User: The target is a Serratia RelE/ParE family toxin from a type II toxin-antitoxin system.

Target sequence: MGFIANDNPLAARKMKLLIMEAVIPAARHPRLFRRGRVDGTHEIPLHPNYLLVYQVLETHIRVLRVLHACRQYP

Starting nanobody, numbered sequentially along the chain: QVQLQESGGGLVQPGGSLRLSCAASGTISNLKFMGWYRQAPGKERELVASIFRYDGTNYAESVEGRFTISRDNVKNTLYLQMNSLKPEDTAMYYCRDFLTDSWGQGTQVTVSS

Folding the sequences together gives this model.
């Protein structure tokens, strides 16, 4: 399946590194990033095409999912 | 550790423009998550603009459309272009590196009628 991996320019390893980097400022500054559509969530632009959605909790943040940016928004 | 030094503040008339600079000592990668804050006398420090790894930006409502955050990774410098300045923009302006949680010393912006 090297062909399918070569057609995915944002490899899973690269996405993992971007997430790990972004959670540091999010954990330290939970409301730094734009509010998400669901109350209590925020969105981090990881890549021009992808957003990380996380939830702010009492003592930590919880990563919920990665969304494809701009598919459902203007 | 990142050291941050702001410059470019000053006295301007309402409607005027200023460009603030924040020179960072460190690797270029340390400019990945940066922001500008301001603090008016007697008020809490507030975030006015932030810029993220792929040039994603966020602005406070009070400055949206008037201020533009940017960075130059070759010069290792963060900028804040401030247009259509108002007396309410008068404050000490600080840059911050969110990865290292480092602050600059600040540069004063005064908008007087």

All structures and binding changes here are computed predictions, unconfirmed by measurement.

The binder's Lys32, in CDR1, forms a salt bridge with target Glu21. Is Lys32→Tyr harmful or helpful to the complex?

Expert: Harmful, the predictions say, so the starting design remains the current lead. No reliable binding arrangement emerges. Tyrosine has no positive charge to offer Glu21, which probably explains the loss.

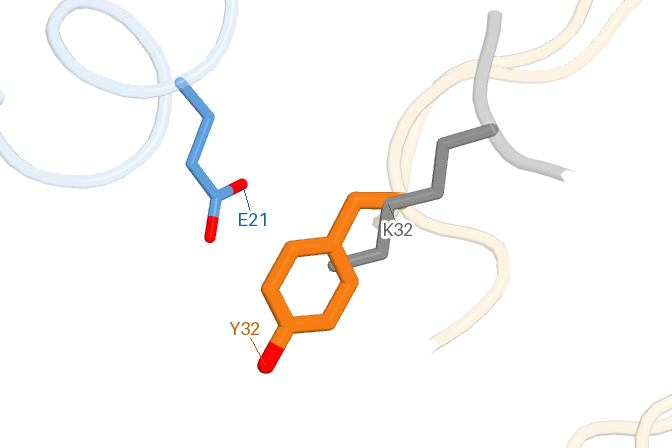
Lys32→Tyr beside Glu21, with the old side chain gray, the new one orange and target residues blue. Only one of the repeated predictions is pictured each time, with dashes for its possible hydrogen bonds; a bond that most other predictions lack is treated as absent in the text.

User: Phe52 in CDR2 rests against target Leu32, Phe33 and Pro45, and Phe98 in CDR3 against His29 and Leu32. Is Phe52→Tyr + Phe98→Ile something I'd regret ordering?

Expert: Not really; predicted binding is about unchanged, and the current lead stays. Tyr52 leaves Leu32 but hydrogen-bonds to the target's Arg34 backbone, while Ile98 meets Pro25, Arg28 and Leu32. Binder Asp101 loses its hydrogen bond to His29, so gains and losses may cancel.

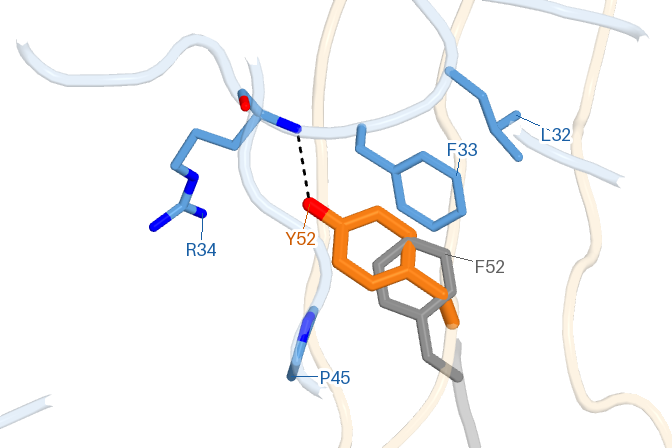
Phe52→Tyr with target Leu32, Phe33, Arg34 and Pro45.

User: The binder's Phe33 covers target Glu21, Ala22, Pro25 and Phe33. Assess whether Phe33→Ile + Phe98→Leu, which also replaces the ring on His29 and Leu32, damages binding.

Expert: It doesn't; modelled binding is stable, and neither substitution is adopted. The binder shifts, with Ile33 touching only Glu21 and Leu98 making a backbone hydrogen bond with Arg28. Lys32's salt bridge goes, but new hydrophobic contacts from binder Leu47 and Phe52 may compensate.

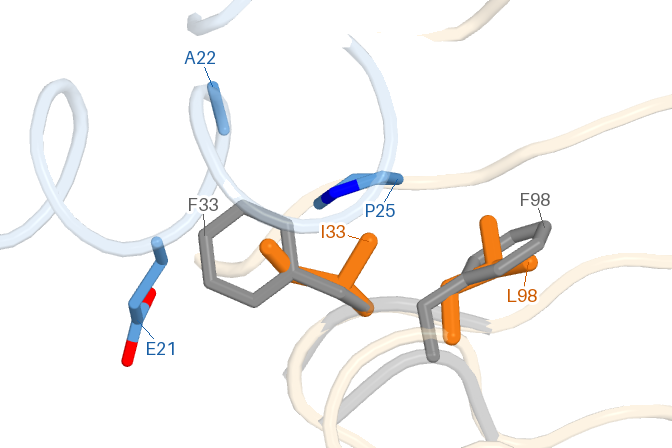
Phe33→Ile + Phe98→Leu near target Glu21, Ala22 and Pro25, with the old binder laid onto the new pose.

User: Arg96 in CDR3 only grazes target His29. Does Arg96→Leu cost us anything?

Expert: No, it gains predicted binding and becomes the current lead. Leu96 merely brushes target Leu32, so the benefit looks indirect. The binder repositions, bringing its framework Leu47 onto target Leu32 and Phe33, though Lys32 loses its salt bridge. Removing a charge beside this hydrophobic patch may help it settle.

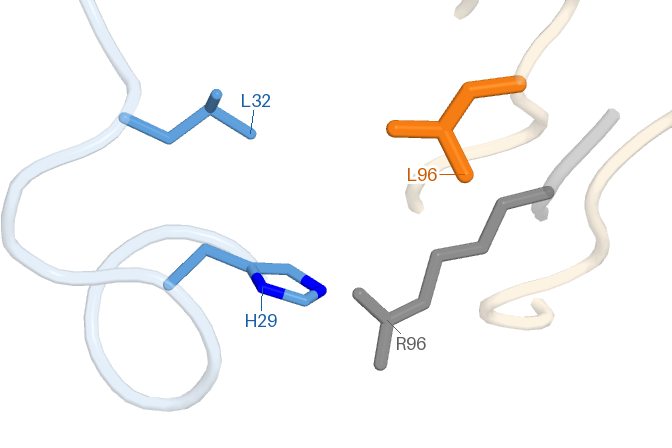
Arg96→Leu near target His29 and Leu32.

User: In CDR2, Tyr54 now lies against target Leu18 and His47, and Thr57 skims Pro45. Give me a call on Tyr54→Arg + Thr57→Ser: keep, cut, or indifferent?

Expert: Cut; predicted binding worsens, and the binder finds no convincing placement. Arginine may be a poor substitute for a ring on this partly hydrophobic surface, but Ser57 could share the blame.

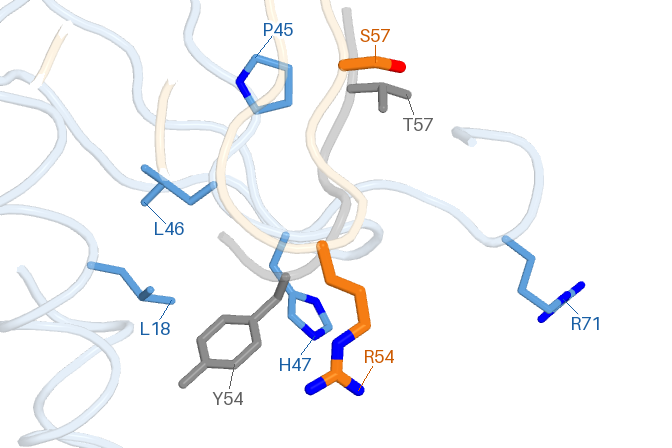
Tyr54→Arg + Thr57→Ser near target Leu18, Pro45, Leu46 and His47.

User: Gly56 and Thr57 hover at target Pro45, the glycine also near His47 and Pro48. Asp101 in CDR3 touches Arg28 and hydrogen-bonds to His29. Is Gly56→Thr + Thr57→Asp + Asp101→Glu harmful or helpful?

Expert: Harmful in the predictions, so it is dropped. Thr56 fits against Pro45, His47 and Pro48 with a hydrogen bond to Pro45's backbone, Asp57 stays marginal, and Glu101 adds a salt bridge to Arg28. Although Phe98 loses a backbone hydrogen bond with Arg28, the contacts don't readily explain the decline.

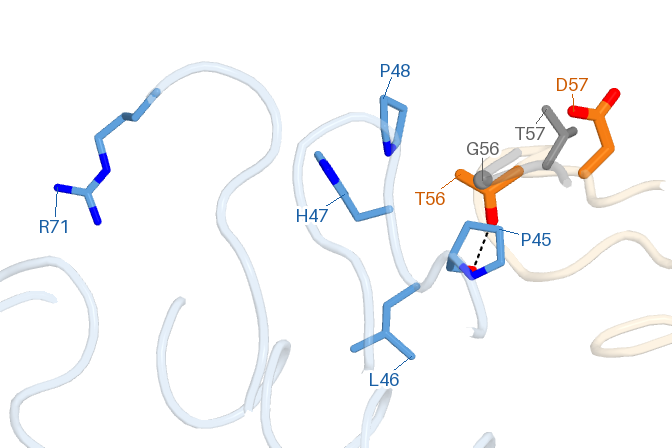
Gly56→Thr + Thr57→Asp near target Pro45, His47 and Pro48.

User: Binder Asn58 leans on target Arg34 and Pro45. Would I regret Gly56→Leu + Asn58→Tyr + Asp101→Ser, which also changes the residues by Pro45 and His29?

Expert: Not really; computed binding is about level, and the current lead stands. Leu56 covers Pro45, His47 and Pro48, Tyr58 retains only Arg34, and Ser101 still hydrogen-bonds to His29. Hydrophobic contacts lost by binder Phe33 and Leu47 may offset the gains.

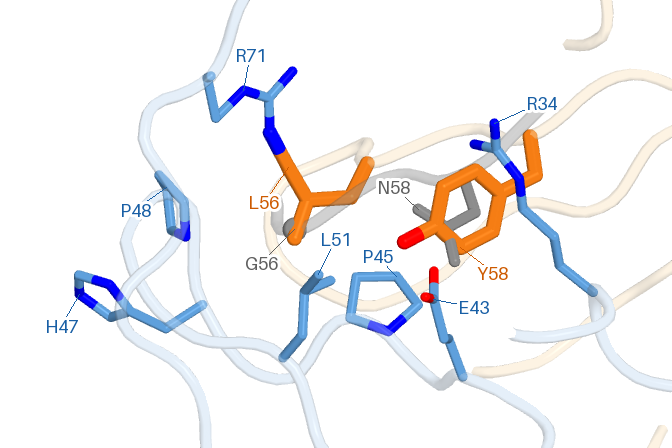
Gly56→Leu + Asn58→Tyr near target Arg34, Pro45, His47 and Pro48.

User: Binder Phe33 now contacts target Pro25, Phe33 and Ile44, and Leu99 in CDR3 sits on Pro25. Assess whether Phe33→Tyr + Leu99→Ser damages binding.

Expert: It doesn't; predicted binding improves, making this the current lead. The binder moves so that Tyr33 lies across target Glu21, Ala22 and Phe33, and its framework Tyr37 hydrogen-bonds to His29. Ser99 makes only glancing contact with Pro25 and Arg28. A ring with a polar tip may suit this mixed surface, and a smaller residue 99 may permit the move, but their effects can't be separated.

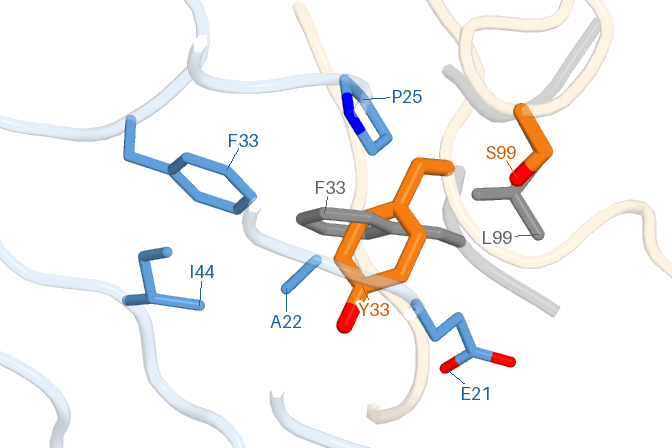
Phe33→Tyr + Leu99→Ser near target Glu21, Ala22, Pro25, Phe33 and Ile44.

User: Arg53 in CDR2 touches target Leu18 and pairs with Glu21. Phe52 is on Leu32, Phe33 and Pro45, and Asp101 bonds to His29. Does Phe52→His + Arg53→Glu + Asp101→Tyr cost us anything?

Expert: Yes, much of the predicted binding is lost, with no dependable model of the complex. Glu53 would probably repel Glu21, and His52 makes a hydrophobic contact more polar, though no single culprit is established.

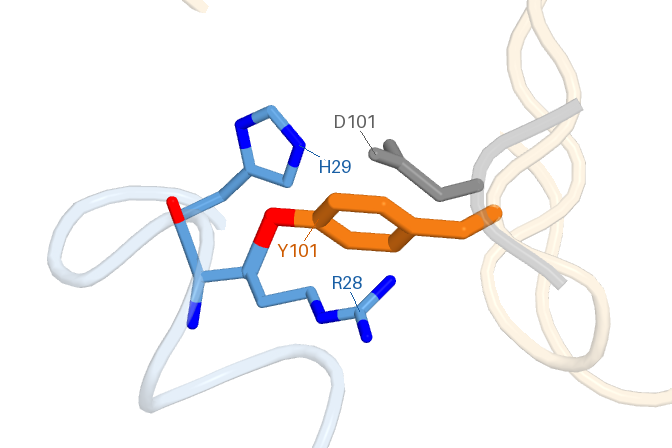
Asp101→Tyr near target Arg28 and His29.

User: What about Arg53→Val alone, replacing that partner of Leu18 and Glu21: keep, cut, or indifferent?

Expert: Cut; modelled binding worsens sharply. Val53 hardly reaches target Leu18 and Leu46, and cannot pair with Glu21. Binder Lys32 picks up a salt bridge there without rescuing the design. Position 53 seems to need arginine's combination of reach and positive charge.

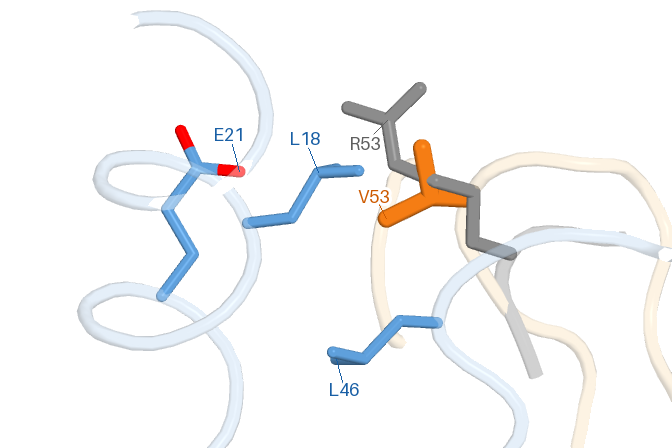
Arg53→Val near target Leu18, Glu21 and Leu46.

User: Tyr33 and Phe52 both touch the target's Phe33, the former also Glu21 and Ala22, the latter Leu32 and Pro45. Is Tyr33→Leu + Phe52→Gln harmful or helpful?

Expert: Harmful, as computed, so both rings stay. The replacements still touch target Phe33, but Leu33 trades Glu21 and Ala22 for Pro25, and Gln52 leaves Pro45 while hydrogen-bonding to Leu32's backbone. That bond probably cannot repay the lost aromatic surface.

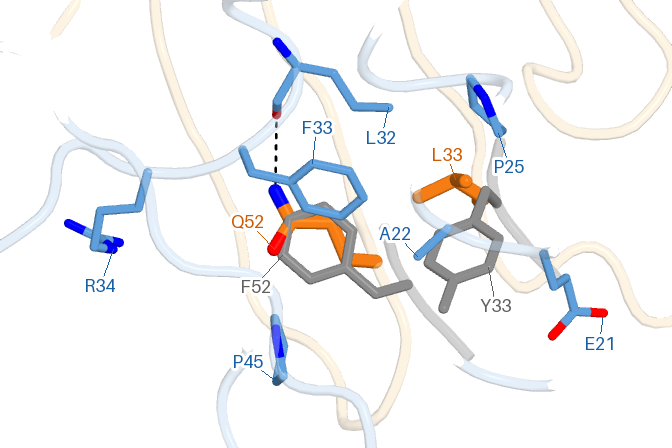
Tyr33→Leu + Phe52→Gln near target Glu21, Pro25, Leu32, Phe33 and Pro45.

User: Lys32 rests against target Glu21, Gly56 has no stable partner, and Asp101 hydrogen-bonds to His29. Is Lys32→Arg + Gly56→Ala + Asp101→Ser an order I'd regret?

Expert: No, it improves predicted binding and becomes the current lead. Arg32 forms a salt bridge with Glu21, Ala56 nestles against Pro45, and Ser101 preserves the bond to His29. Binder Phe98 gains a backbone hydrogen bond with His29 as Tyr37 lets go. Better charge pairing and a snug methyl group are plausible contributors, but the credit belongs to the set.

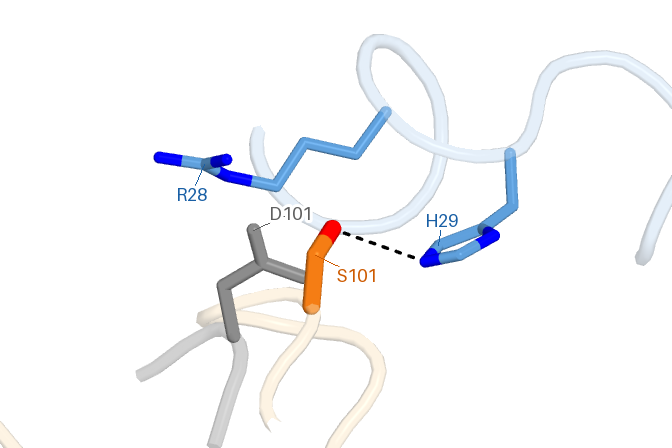
Asp101→Ser near target Arg28 and His29.

User: Ser99 now has a backbone hydrogen bond with target Arg28, and Phe52 still spans Leu32, Phe33 and Pro45. Assess whether Phe52→Leu + Ser99→Asp damages binding.

Expert: It does; predicted binding suffers badly, and no trustworthy arrangement appears. Leucine may be unable to fill the ring's place, or aspartate may disturb CDR3 despite the nearby positive Arg28. Neither is carried forward.

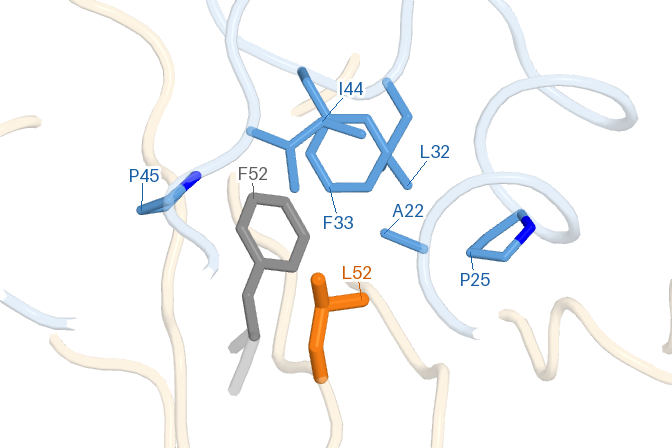
Phe52→Leu near target Leu32, Phe33, Ile44 and Pro45.

User: Arg32 pairs with target Glu21, and Ser101 bonds to His29. Does Arg32→Lys + Ser101→Glu cost us anything?

Expert: Yes, a great deal of computed binding is lost. Lys32 scarcely meets Glu21. Glu101 holds His29 and adds a salt bridge to Arg28, but the backbone hydrogen bonds of binder Phe98 and Ser99 disappear. The new ion pair seems a poor exchange, and glutamate here has now featured in both a plain and a large decline.

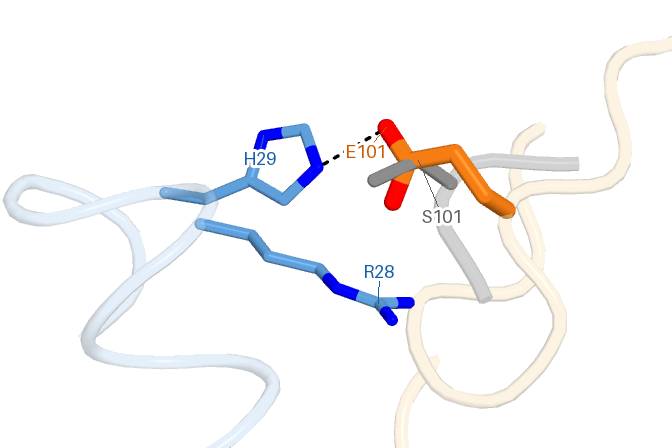
Ser101→Glu near target Arg28 and His29.

User: Phe52 lies on target Leu32, Phe33 and Pro45, Tyr54 along Leu46, His47 and Pro48, and Phe98 on His29 and Leu32. Your call on Phe52→Trp + Tyr54→Arg + Phe98→His: keep, cut, or indifferent?

Expert: Cut; predicted binding falls steeply, without a credible bound position. Trp52 may be too bulky, while Arg54 and His98 put polar groups against hydrophobic residues. Any of them could be responsible.

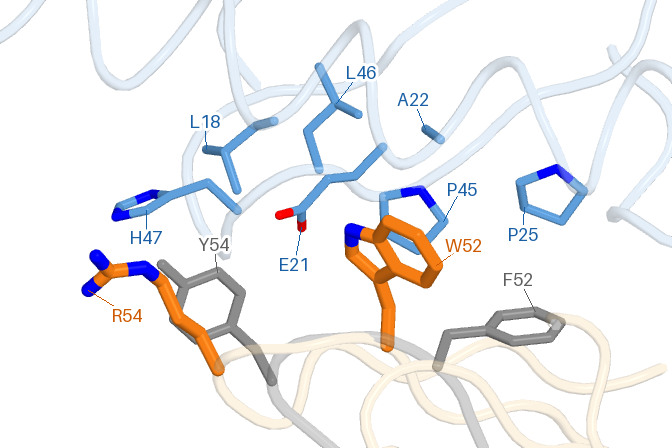
Phe52→Trp + Tyr54→Arg near target Leu18, Pro45, Leu46 and His47.

User: Ser99 and Ser101 hydrogen-bond with target Arg28 and His29, respectively. Is Ser99→Arg + Ser101→Tyr harmful or helpful?

Expert: Very harmful, by prediction, so the serines stay. Arg99 finds no lasting partner, perhaps repelled by Arg28. Tyr101 lies against His29 and Leu32 without the hydrogen bond. The binder shifts and its Tyr33 leaves target Pro25 and Phe33, suggesting that the added bulk displaces useful contacts.

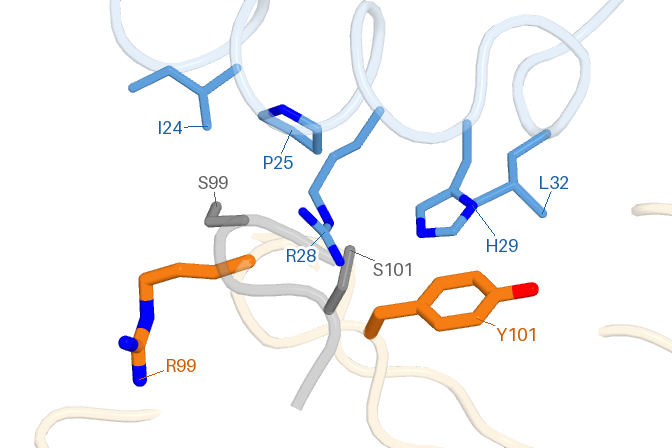
Ser99→Arg + Ser101→Tyr near target Pro25, Arg28, His29 and Leu32.

User: Phe98 rests on target His29 and Leu32, with a backbone hydrogen bond to His29. Would I regret Phe98→Ile by itself?

Expert: Probably; predicted binding gets far worse, and the current lead stays. Ile98 touches target Phe33 instead, and the binder shifts, pulling Phe52 off Leu32 and Tyr54 off Leu46. Isoleucine and leucine were tolerated here in earlier paired substitutions, so the need for this ring likely depends on the surrounding residues and pose.

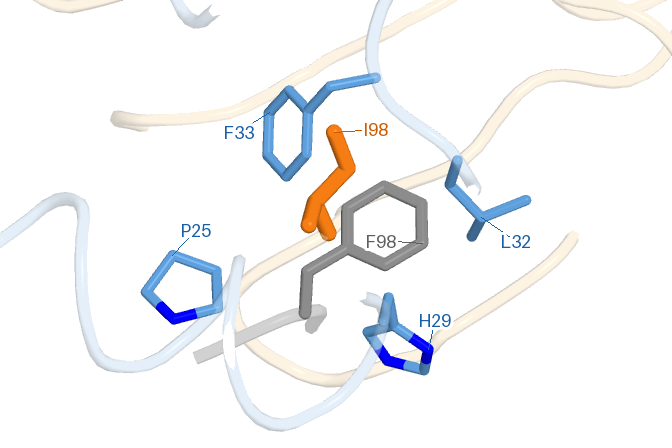
Phe98→Ile near target Pro25, His29, Leu32 and Phe33.

User: Which design is best overall?

Expert: The one carrying Lys32→Arg + Phe33→Tyr + Gly56→Ala + Arg96→Leu + Leu99→Ser + Asp101→Ser. Its predicted binding is far better than the starting design's, with moderate confidence in the modelled interface.

Final sequence: QVQLQESGGGLVQPGGSLRLSCAASGTISNLRYMGWYRQAPGKERELVASIFRYDATNYAESVEGRFTISRDNVKNTLYLQMNSLKPEDTAMYYCLDFSTSSWGQGTQVTVSS

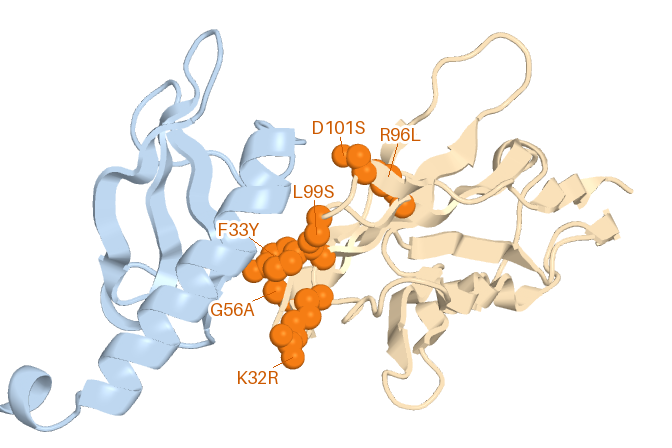
The final complex, with the target pale blue, the binder pale orange and side chains that differ from the start as orange spheres.

User: What does this target want from a binder?

Expert: The predictions favor positive charge at target Glu21, supplied by Arg32 and Arg53. They favor aromatic rings across the adjoining surface: binder Tyr33 on Glu21, Ala22, Pro25 and Phe33; Phe52 on Leu32, Phe33 and Pro45; Tyr54 on Leu46, His47 and Pro48; and Phe98 on His29 and Leu32. Small residues complete the fit, with Ala56 against Pro45 and serines at 99 and 101 beside Arg28 and His29. Leucine is preferred to arginine at 96, despite little direct contact.

Single substitutions argue against tyrosine at 32, valine at 53 and, in this design, isoleucine at 98. Combined ones suggest, less firmly, avoiding anything tried at 52 except phenylalanine or tyrosine, arginine at 54, charges at 99, and glutamate or tyrosine at 101. An added salt bridge or hydrogen bond need not improve predicted binding, so check what it displaces.